# Exploring a minibinder interface on a Cryobacterium DUF732 protein

The binder covers a mostly helical surface of a DUF732 domain-containing protein from Cryobacterium. Leucines, valines and tyrosines make up much of this surface, interspersed with polar and charged residues and short stretches of loop.

Target sequence: MLDKQTKTMVNLYSQVVCTNLAERPDLDLNDAVEKVLATYATEGLSEESRIELAHRVLEQSAAKSCPDQSERVTADLTGE

Starting minibinder, 66 residues: SFSAAVHVLLLLKEMGADKYLTRENFREFAKEIKEEDDEKAAEIIIKNFPKRRDEIKEVLEEVKAQ

This is the structural model for those sequences.
Amino acid sequence: MLDKQTKTMVNLYSQVVCTNLAERPDLDLNDAVEKVLATYATEGLSEESRIELAHRVLEQSAAKSCPDQSERVTADLTGE
Amino acid sequence: SFSAAVHVLLLLKEMGADKYLTRENFREFAKEIKEEDDEKAAEIIIKNFPKRRDEIKEVLEEVKAQ
């Protein structure tokens, strides 16, 4: 189920993600994920699933539309 | 699902990517939530994108009319 949701979101937003990554080389992606979790509680997904969805969408969007950003995305999300 | 679409749009807002979202991006969001008939998802997005509020409402009505 999460795999289908991820694919849909990547198809819709990968170019937006990649444009933003290019314009914001100093953006801390893990901080953005944490802020969404802390600020926007919604029904339907556990905190763990929301983290996983965010990580998958960011990593797969970079792989699809800006592979030169993939190492940065992975490093930011793992805390490296 | 509508929860996934809401979370991803809110993530994009936290990243500062909201200015790169197109009308087509909001139209596709509206299609995703139409099948769930989730007025709460629409309200959350309208509230969190105040500079794009009129555009989002217009798109939601266009998709609802289809």

All structures and effects on binding here are computed, not measured, and reflect how a structure prediction model judges the interface. Each step applies a few swaps to the template, the best design so far. Swaps always refer to binder residues, and because they come in groups, an outcome belongs to the whole group.

## Helix 1 and the loop that follows

Step 1, H7F+N25Q, is computed to be favorable and becomes the template. Binder H7 rests against target R50 alone, whereas phenylalanine also reaches V36, L37 and A54, plausibly a good match for a nonpolar ring. Binder Q25 keeps the hydrogen bond to the backbone of target L12 and adds packing against that residue, so either swap may contribute.

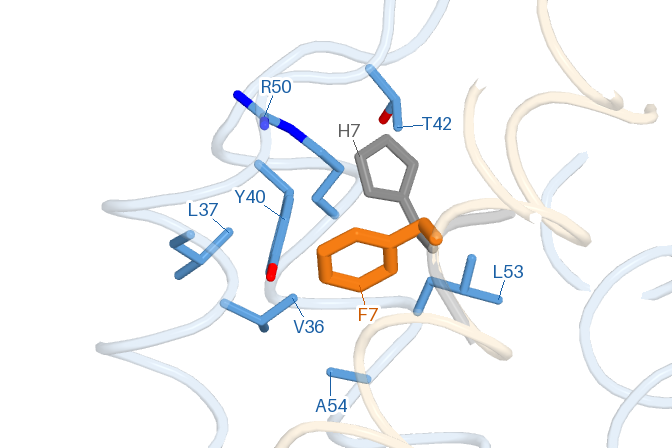
H7F (old side chain gray, new orange) among target residues (blue) including V36, L37, R50 and A54. Only one of the repeated predictions is pictured each time, with dashes for its possible hydrogen bonds; a bond that most other predictions lack is treated as absent in the text.

With F7W+E14T+A17S, step 2 is predicted to bind far more weakly and is set aside. Tryptophan hydrogen-bonds to the backbone of target R50 and trades A54 for L53, suggesting that the larger ring sits differently. Binder T14 loses target A32, while S17 touches target N20 just as alanine does.

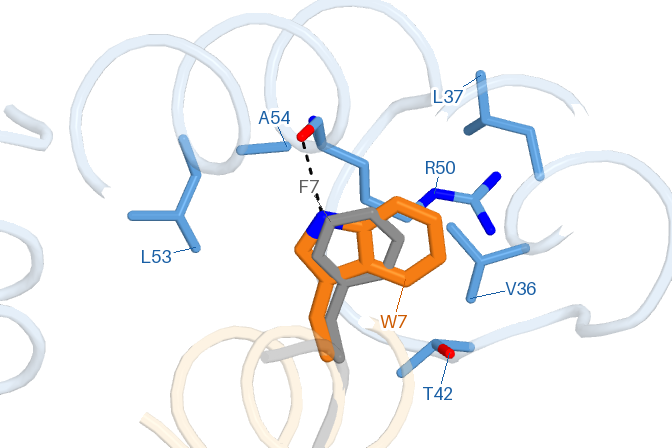
F7W with target V36, L37, R50, L53 and A54.

Step 3 tries Y20H+Q25T+E32D, which is computed to be unfavorable, so the template stays. Histidine replaces packing against target E23 with a hydrogen bond. Threonine gives up both the bond and the packing at target L12, a possible cost, and binder position 32 only grazes the target either way.

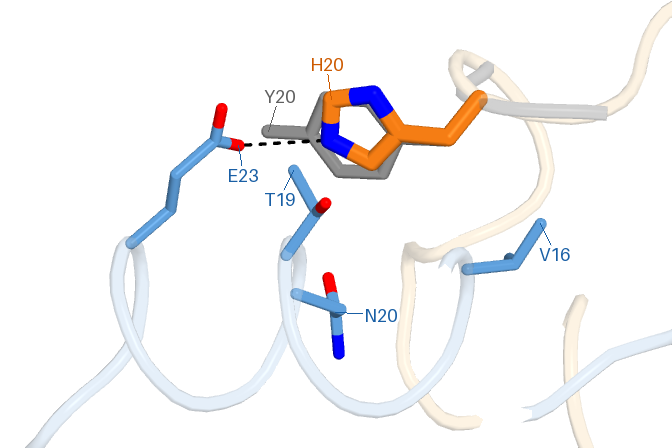
Y20H beside target V16, T19, N20 and E23.

In step 4, F7W+L21F is computed to be strongly unfavorable and is dropped. Binder F21 keeps leucine's partners, target Y13 and V16, while W7 again leaves target A54. Two large setbacks now share tryptophan, which suggests it is too bulky here, although neither tests it alone.

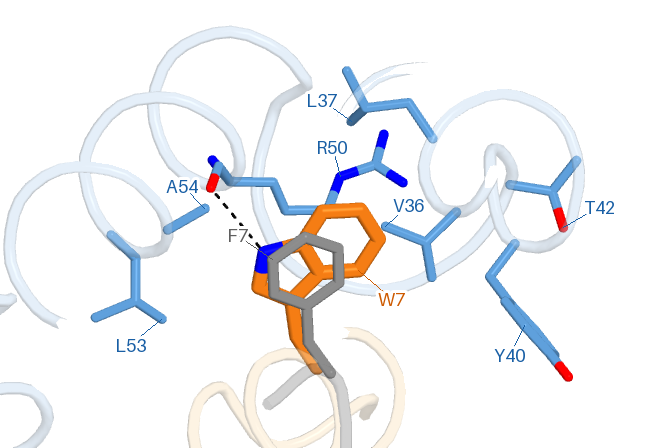
F7W amid target V36, L37, Y40, R50, L53 and A54.

## The N-terminal end, helix 2 and their neighbors

Step 5, A5P+Q25N+E35R, is predicted to bind more tightly, and all three swaps enter the template. Proline, often well tolerated at the start of a helix, settles against target M9, which alanine only brushes. The restored binder N25 keeps the hydrogen bond to target L12's backbone, and binder R35 makes no lasting contact. The proline packing is a plausible but unproven source of the gain.

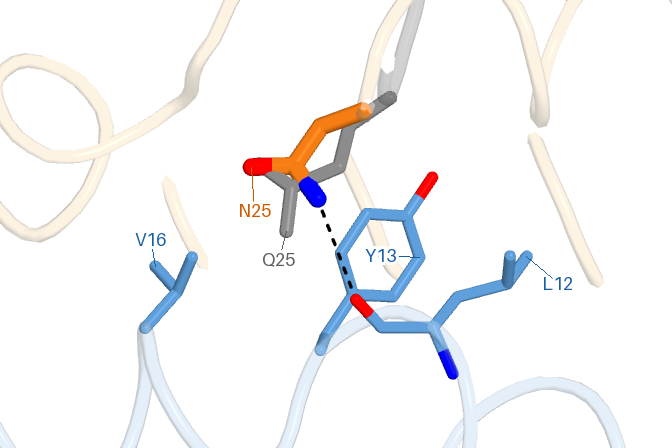
Q25N near target L12, Y13 and V16.

For step 6, F2Y+A4L+M15Y, the prediction is much weaker binding, and the template is kept. In the template, binder A4 touches target Q5, and M15 lies against target L27, L29 and L58. All three replacements add bulk, but the variant cannot be placed reliably on the target, so crowding is only a guess.

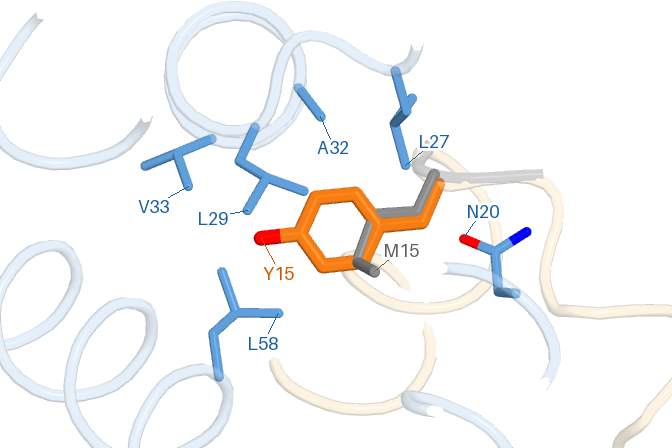
M15Y with target N20, L27, L29, A32, V33 and L58.

K13V+E28K, in step 7, is computed to be strongly unfavorable and is discarded. Binder position 13 has no stable target contact before or after, and position 28 touches target L12 with either charge. Binder N48 loses its packing against target Y40, but the contacts do not explain so large a drop.

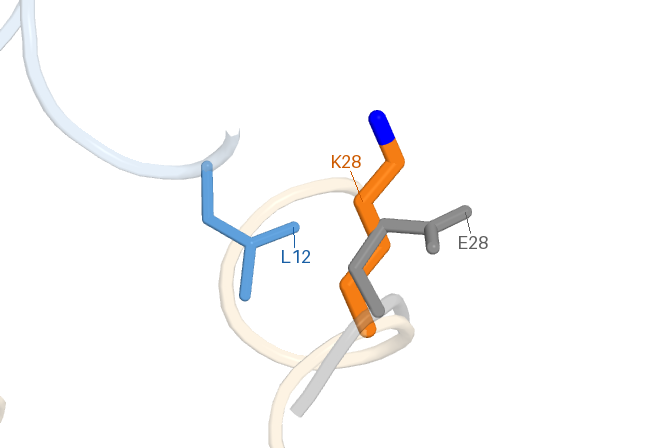
E28K next to target L12.

## The face of helix 1 and its flanking loops

Step 8 introduces E14F+M15S+Y20R and leaves predicted binding about the same, so the template stands. Phenylalanine adds target V36 and T39, while serine loses target L29 and L58 but retains the backbone hydrogen bond to N20. Arginine also bonds to target N20, yet brings its positive charge near target R24. Gains and losses may cancel.

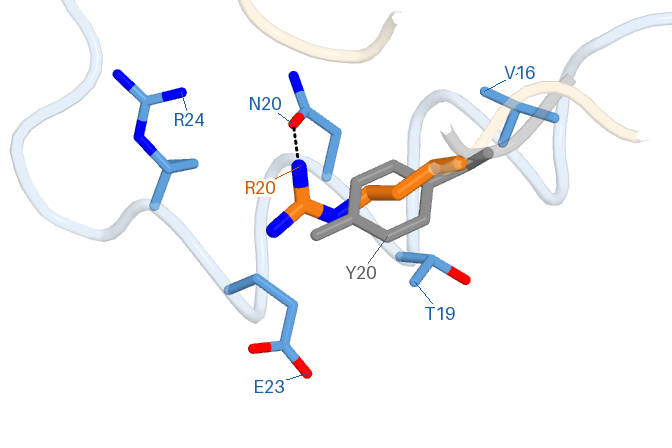
Y20R beside target T19, N20, E23 and R24.

The pair A4L+F7V in step 9 is predicted to bind far more weakly and is not kept. Leucine extends from target Q5 to T6, M9 and L53. Valine, however, touches only target Y40, abandoning the ring's contacts with V36, L37, R50, L53 and A54. Emptying that pocket probably outweighs the added packing.

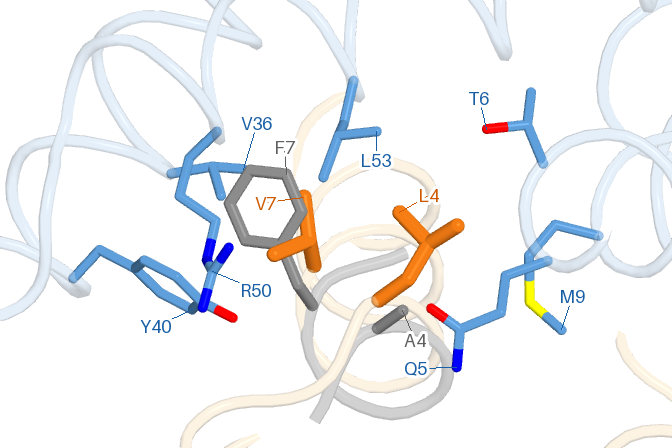
F7V and A4L with target Q5, M9, V36, Y40, R50 and L53.

Step 10, F2N+L12V+Y20T, is computed to be unfavorable and goes no further. Binder N2 finds no steady partner, and V12 still meets target Y13. Threonine hydrogen-bonds to target N20 but no longer reaches E23, and binder M15 and A17 lose their own contacts with N20. The loop may sit less snugly without the broad tyrosine ring.

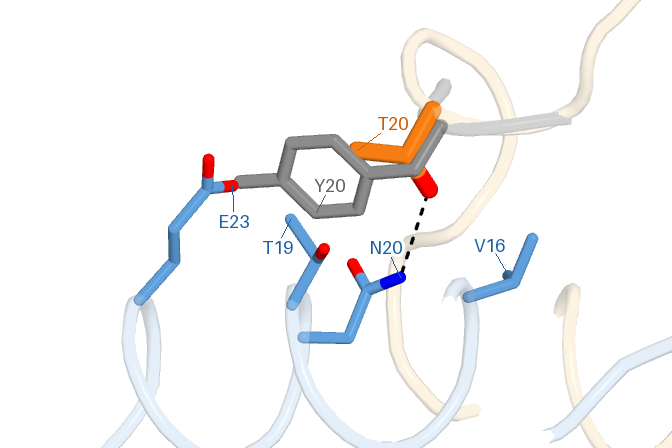
Y20T near target V16, T19, N20 and E23.

Much weaker binding is predicted for step 11, V8Q+L12A+E14P, and the template is unchanged. No dependable arrangement of the complex emerges, so only general chemistry offers reasons. Glutamine puts a polar group where valine meets target M9, Y13, L53 and V57, alanine offers less surface to target Y13, and proline late in a helix tends to break it.

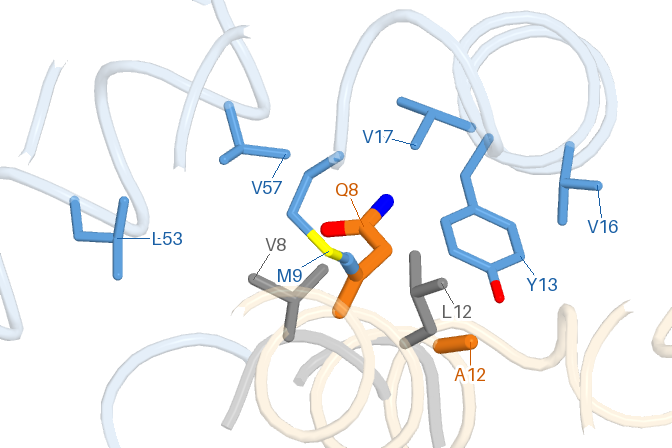
V8Q and L12A with target M9, Y13, V16, V17, L53 and V57.

## Around target Y40 and Y13

In step 12, L10F+L21I+F29W is computed to be roughly neutral and is not adopted. Binder F10 leans on target Y40 as leucine does. Isoleucine loses target Y13 and only skims V16, and tryptophan makes just glancing contact with target L12 and Y13. The larger rings appear to add little useful packing.

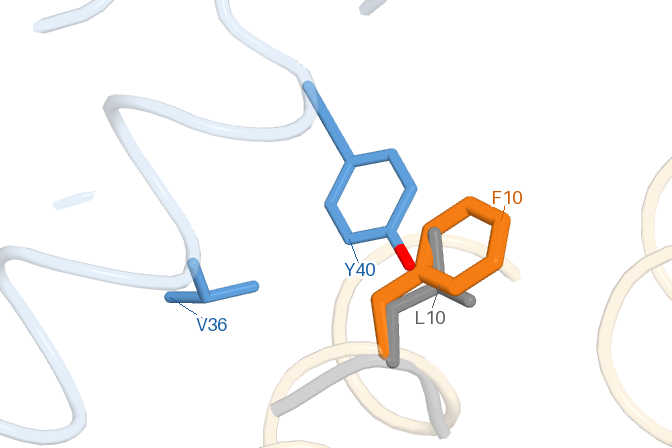
L10F beside target V36 and Y40.

Step 13 makes L9E+N25I, with essentially no change in predicted binding, and the template remains. Glutamate keeps the packing against target Y13 and adds a hydrogen bond to it. Isoleucine also touches Y13, but its side chain cannot bond to target L12's backbone. That bond therefore seems dispensable, or at least replaceable.

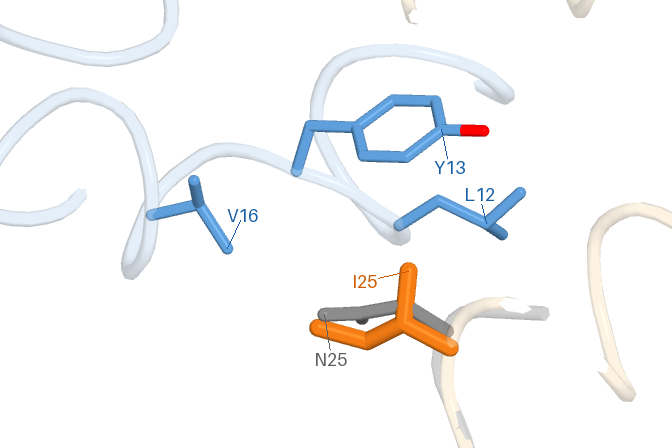
N25I with target L12, Y13 and V16.

## Along the target from L29 to Y40

Step 14, L11Y+M15W+F29I, is computed to be strongly unfavorable and is left behind. Tyrosine loses target L58 and bonds to the backbone of R50, while tryptophan adds target A32 and a bond to the backbone of L29. Binder I29 gains packing against target Y13, and F7 shifts from target L37 to Y40. Despite the new bonds, the two larger rings may disturb the seating of helix 1.

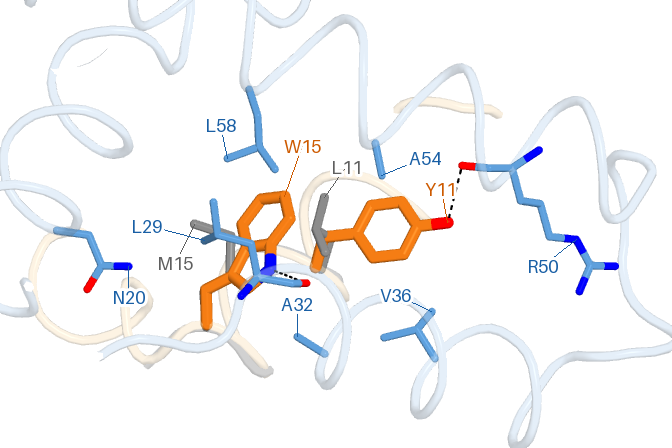
M15W and L11Y among target N20, L29, A32, V36, R50, A54 and L58.

With E14D+L21W, step 15 is predicted to bind much more weakly, so neither swap is kept. The shorter aspartate holds target K35 but loses A32, and tryptophan holds target Y13 but loses V16. Binder N25 and N48 also lose their hydrogen bonds to the target, hinting at a wider shift.

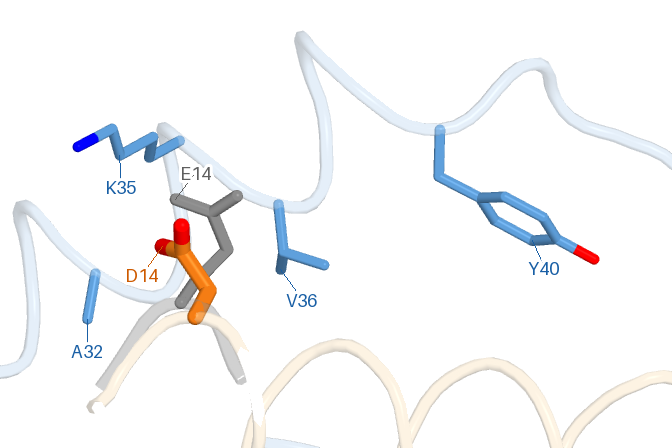
E14D near target A32, K35, V36 and Y40.

Step 16 combines L10Y+E32F+N48D, is computed to be unfavorable, and leaves the template in place. Binder Y10 stays on target Y40, and F32 gains target T8, M9 and L12. Aspartate, though, forfeits asparagine's hydrogen bond and packing with Y40, while binder V8 and L11 lose target V57 and V36, respectively. The new helix 2 contacts apparently do not compensate.

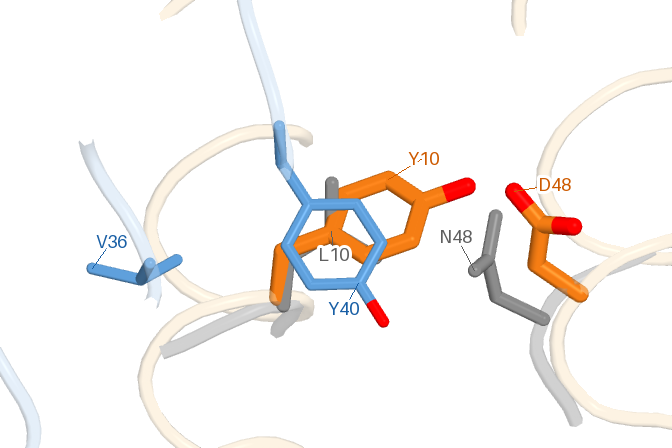
L10Y and N48D with target V36 and Y40.

In step 17, E14L+L21M is predicted to bind more tightly and becomes the template. Leucine keeps target K35 and exchanges A32 for V36, plausibly suiting both the valine and the lysine's hydrocarbon stem. Methionine keeps target V16 but releases Y13. Farther away, binder S1 bonds to target Y40, and F2 gains target L53 and a backbone-to-backbone bond with E43. Those two F2 contacts also appear in neutral steps 8 and 13, so they are unlikely to be the whole explanation.

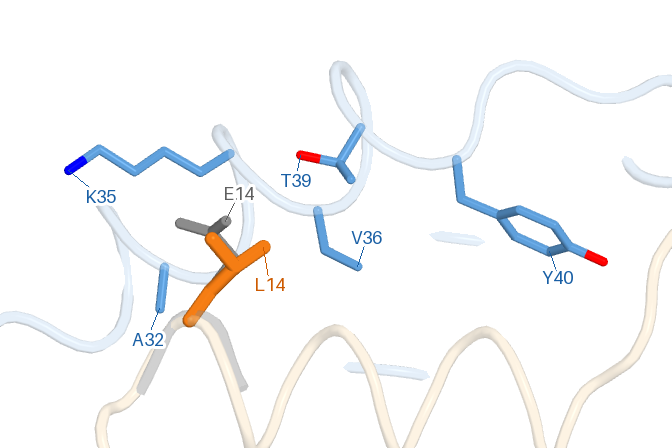
E14L beside target A32, K35, V36, T39 and Y40.

Step 18, F2E+F7V+Y20E, is computed to be strongly unfavorable and is not carried forward. Binder F2 in the template nestles among target Y40, T42, G44, L45, R50 and L53, whereas glutamate merely brushes Q5. Valine loses target V36, L37 and A54, and binder E20 retains only target T19. Removing three aromatic rings thins the packing at three sites, which probably accounts for the drop.

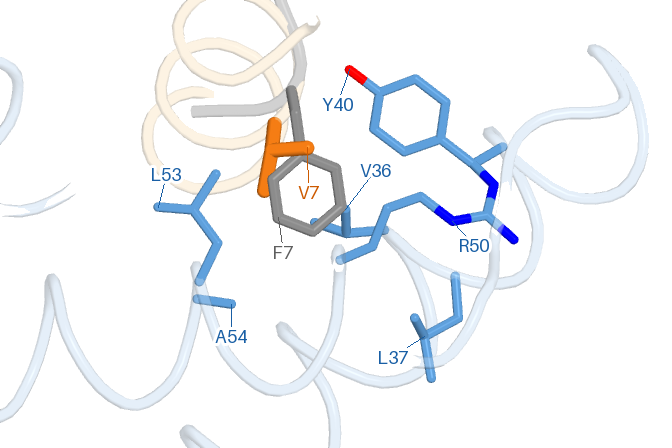
F7V with target V36, L37, Y40, R50, L53 and A54.

## The whole interface

The best design is the template from step 17, predicted to bind far more tightly than the start, with a confidently modelled interface. It carries A5P+H7F+E14L+L21M+E35R, with position 25 back at its original asparagine.

Final sequence: SFSAPVFVLLLLKLMGADKYMTRENFREFAKEIKREDDEKAAEIIIKNFPKRRDEIKEVLEEVKAQ

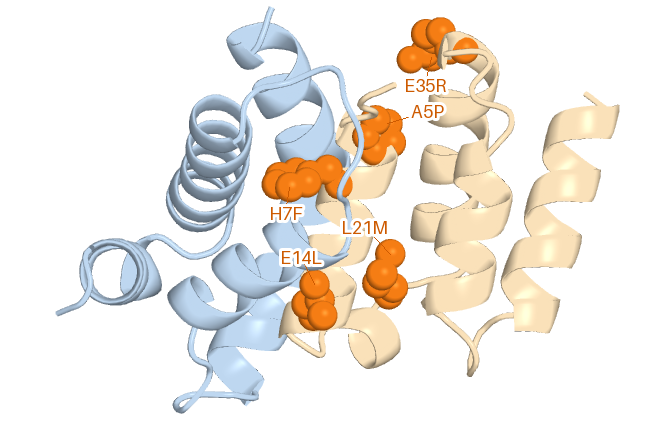
The final complex, with the target pale blue, the binder pale orange and side chains that differ from the start as orange spheres.

The predictions favor a nonpolar face on binder helix 1, with side chains sized to fit. The clearest preference is phenylalanine at position 7, against target V36, L37, R50, L53 and A54: every step with tryptophan or valine there is strongly unfavorable. Aliphatic residues at binder positions 8 to 12 and a flexible methionine at 15 complete this face.

Around it, the favored binder has proline at 5 against target M9, leucine at 14 against target K35 and V36, and methionine at 21 against target V16, though none is tested alone. Aromatic rings at binder positions 2 and 20 cover the target's Y40 to L45 loop and its T19, N20 and E23 patch, respectively.

The predictions argue against combinations that put large rings at binder positions 11, 15 or 21, shorten position 20, or bring a polar residue to 8 and proline to 14. Extra hydrogen bonds often accompany weaker predicted binding, so the modelled target favors a well-seated hydrophobic helix over added polar contacts.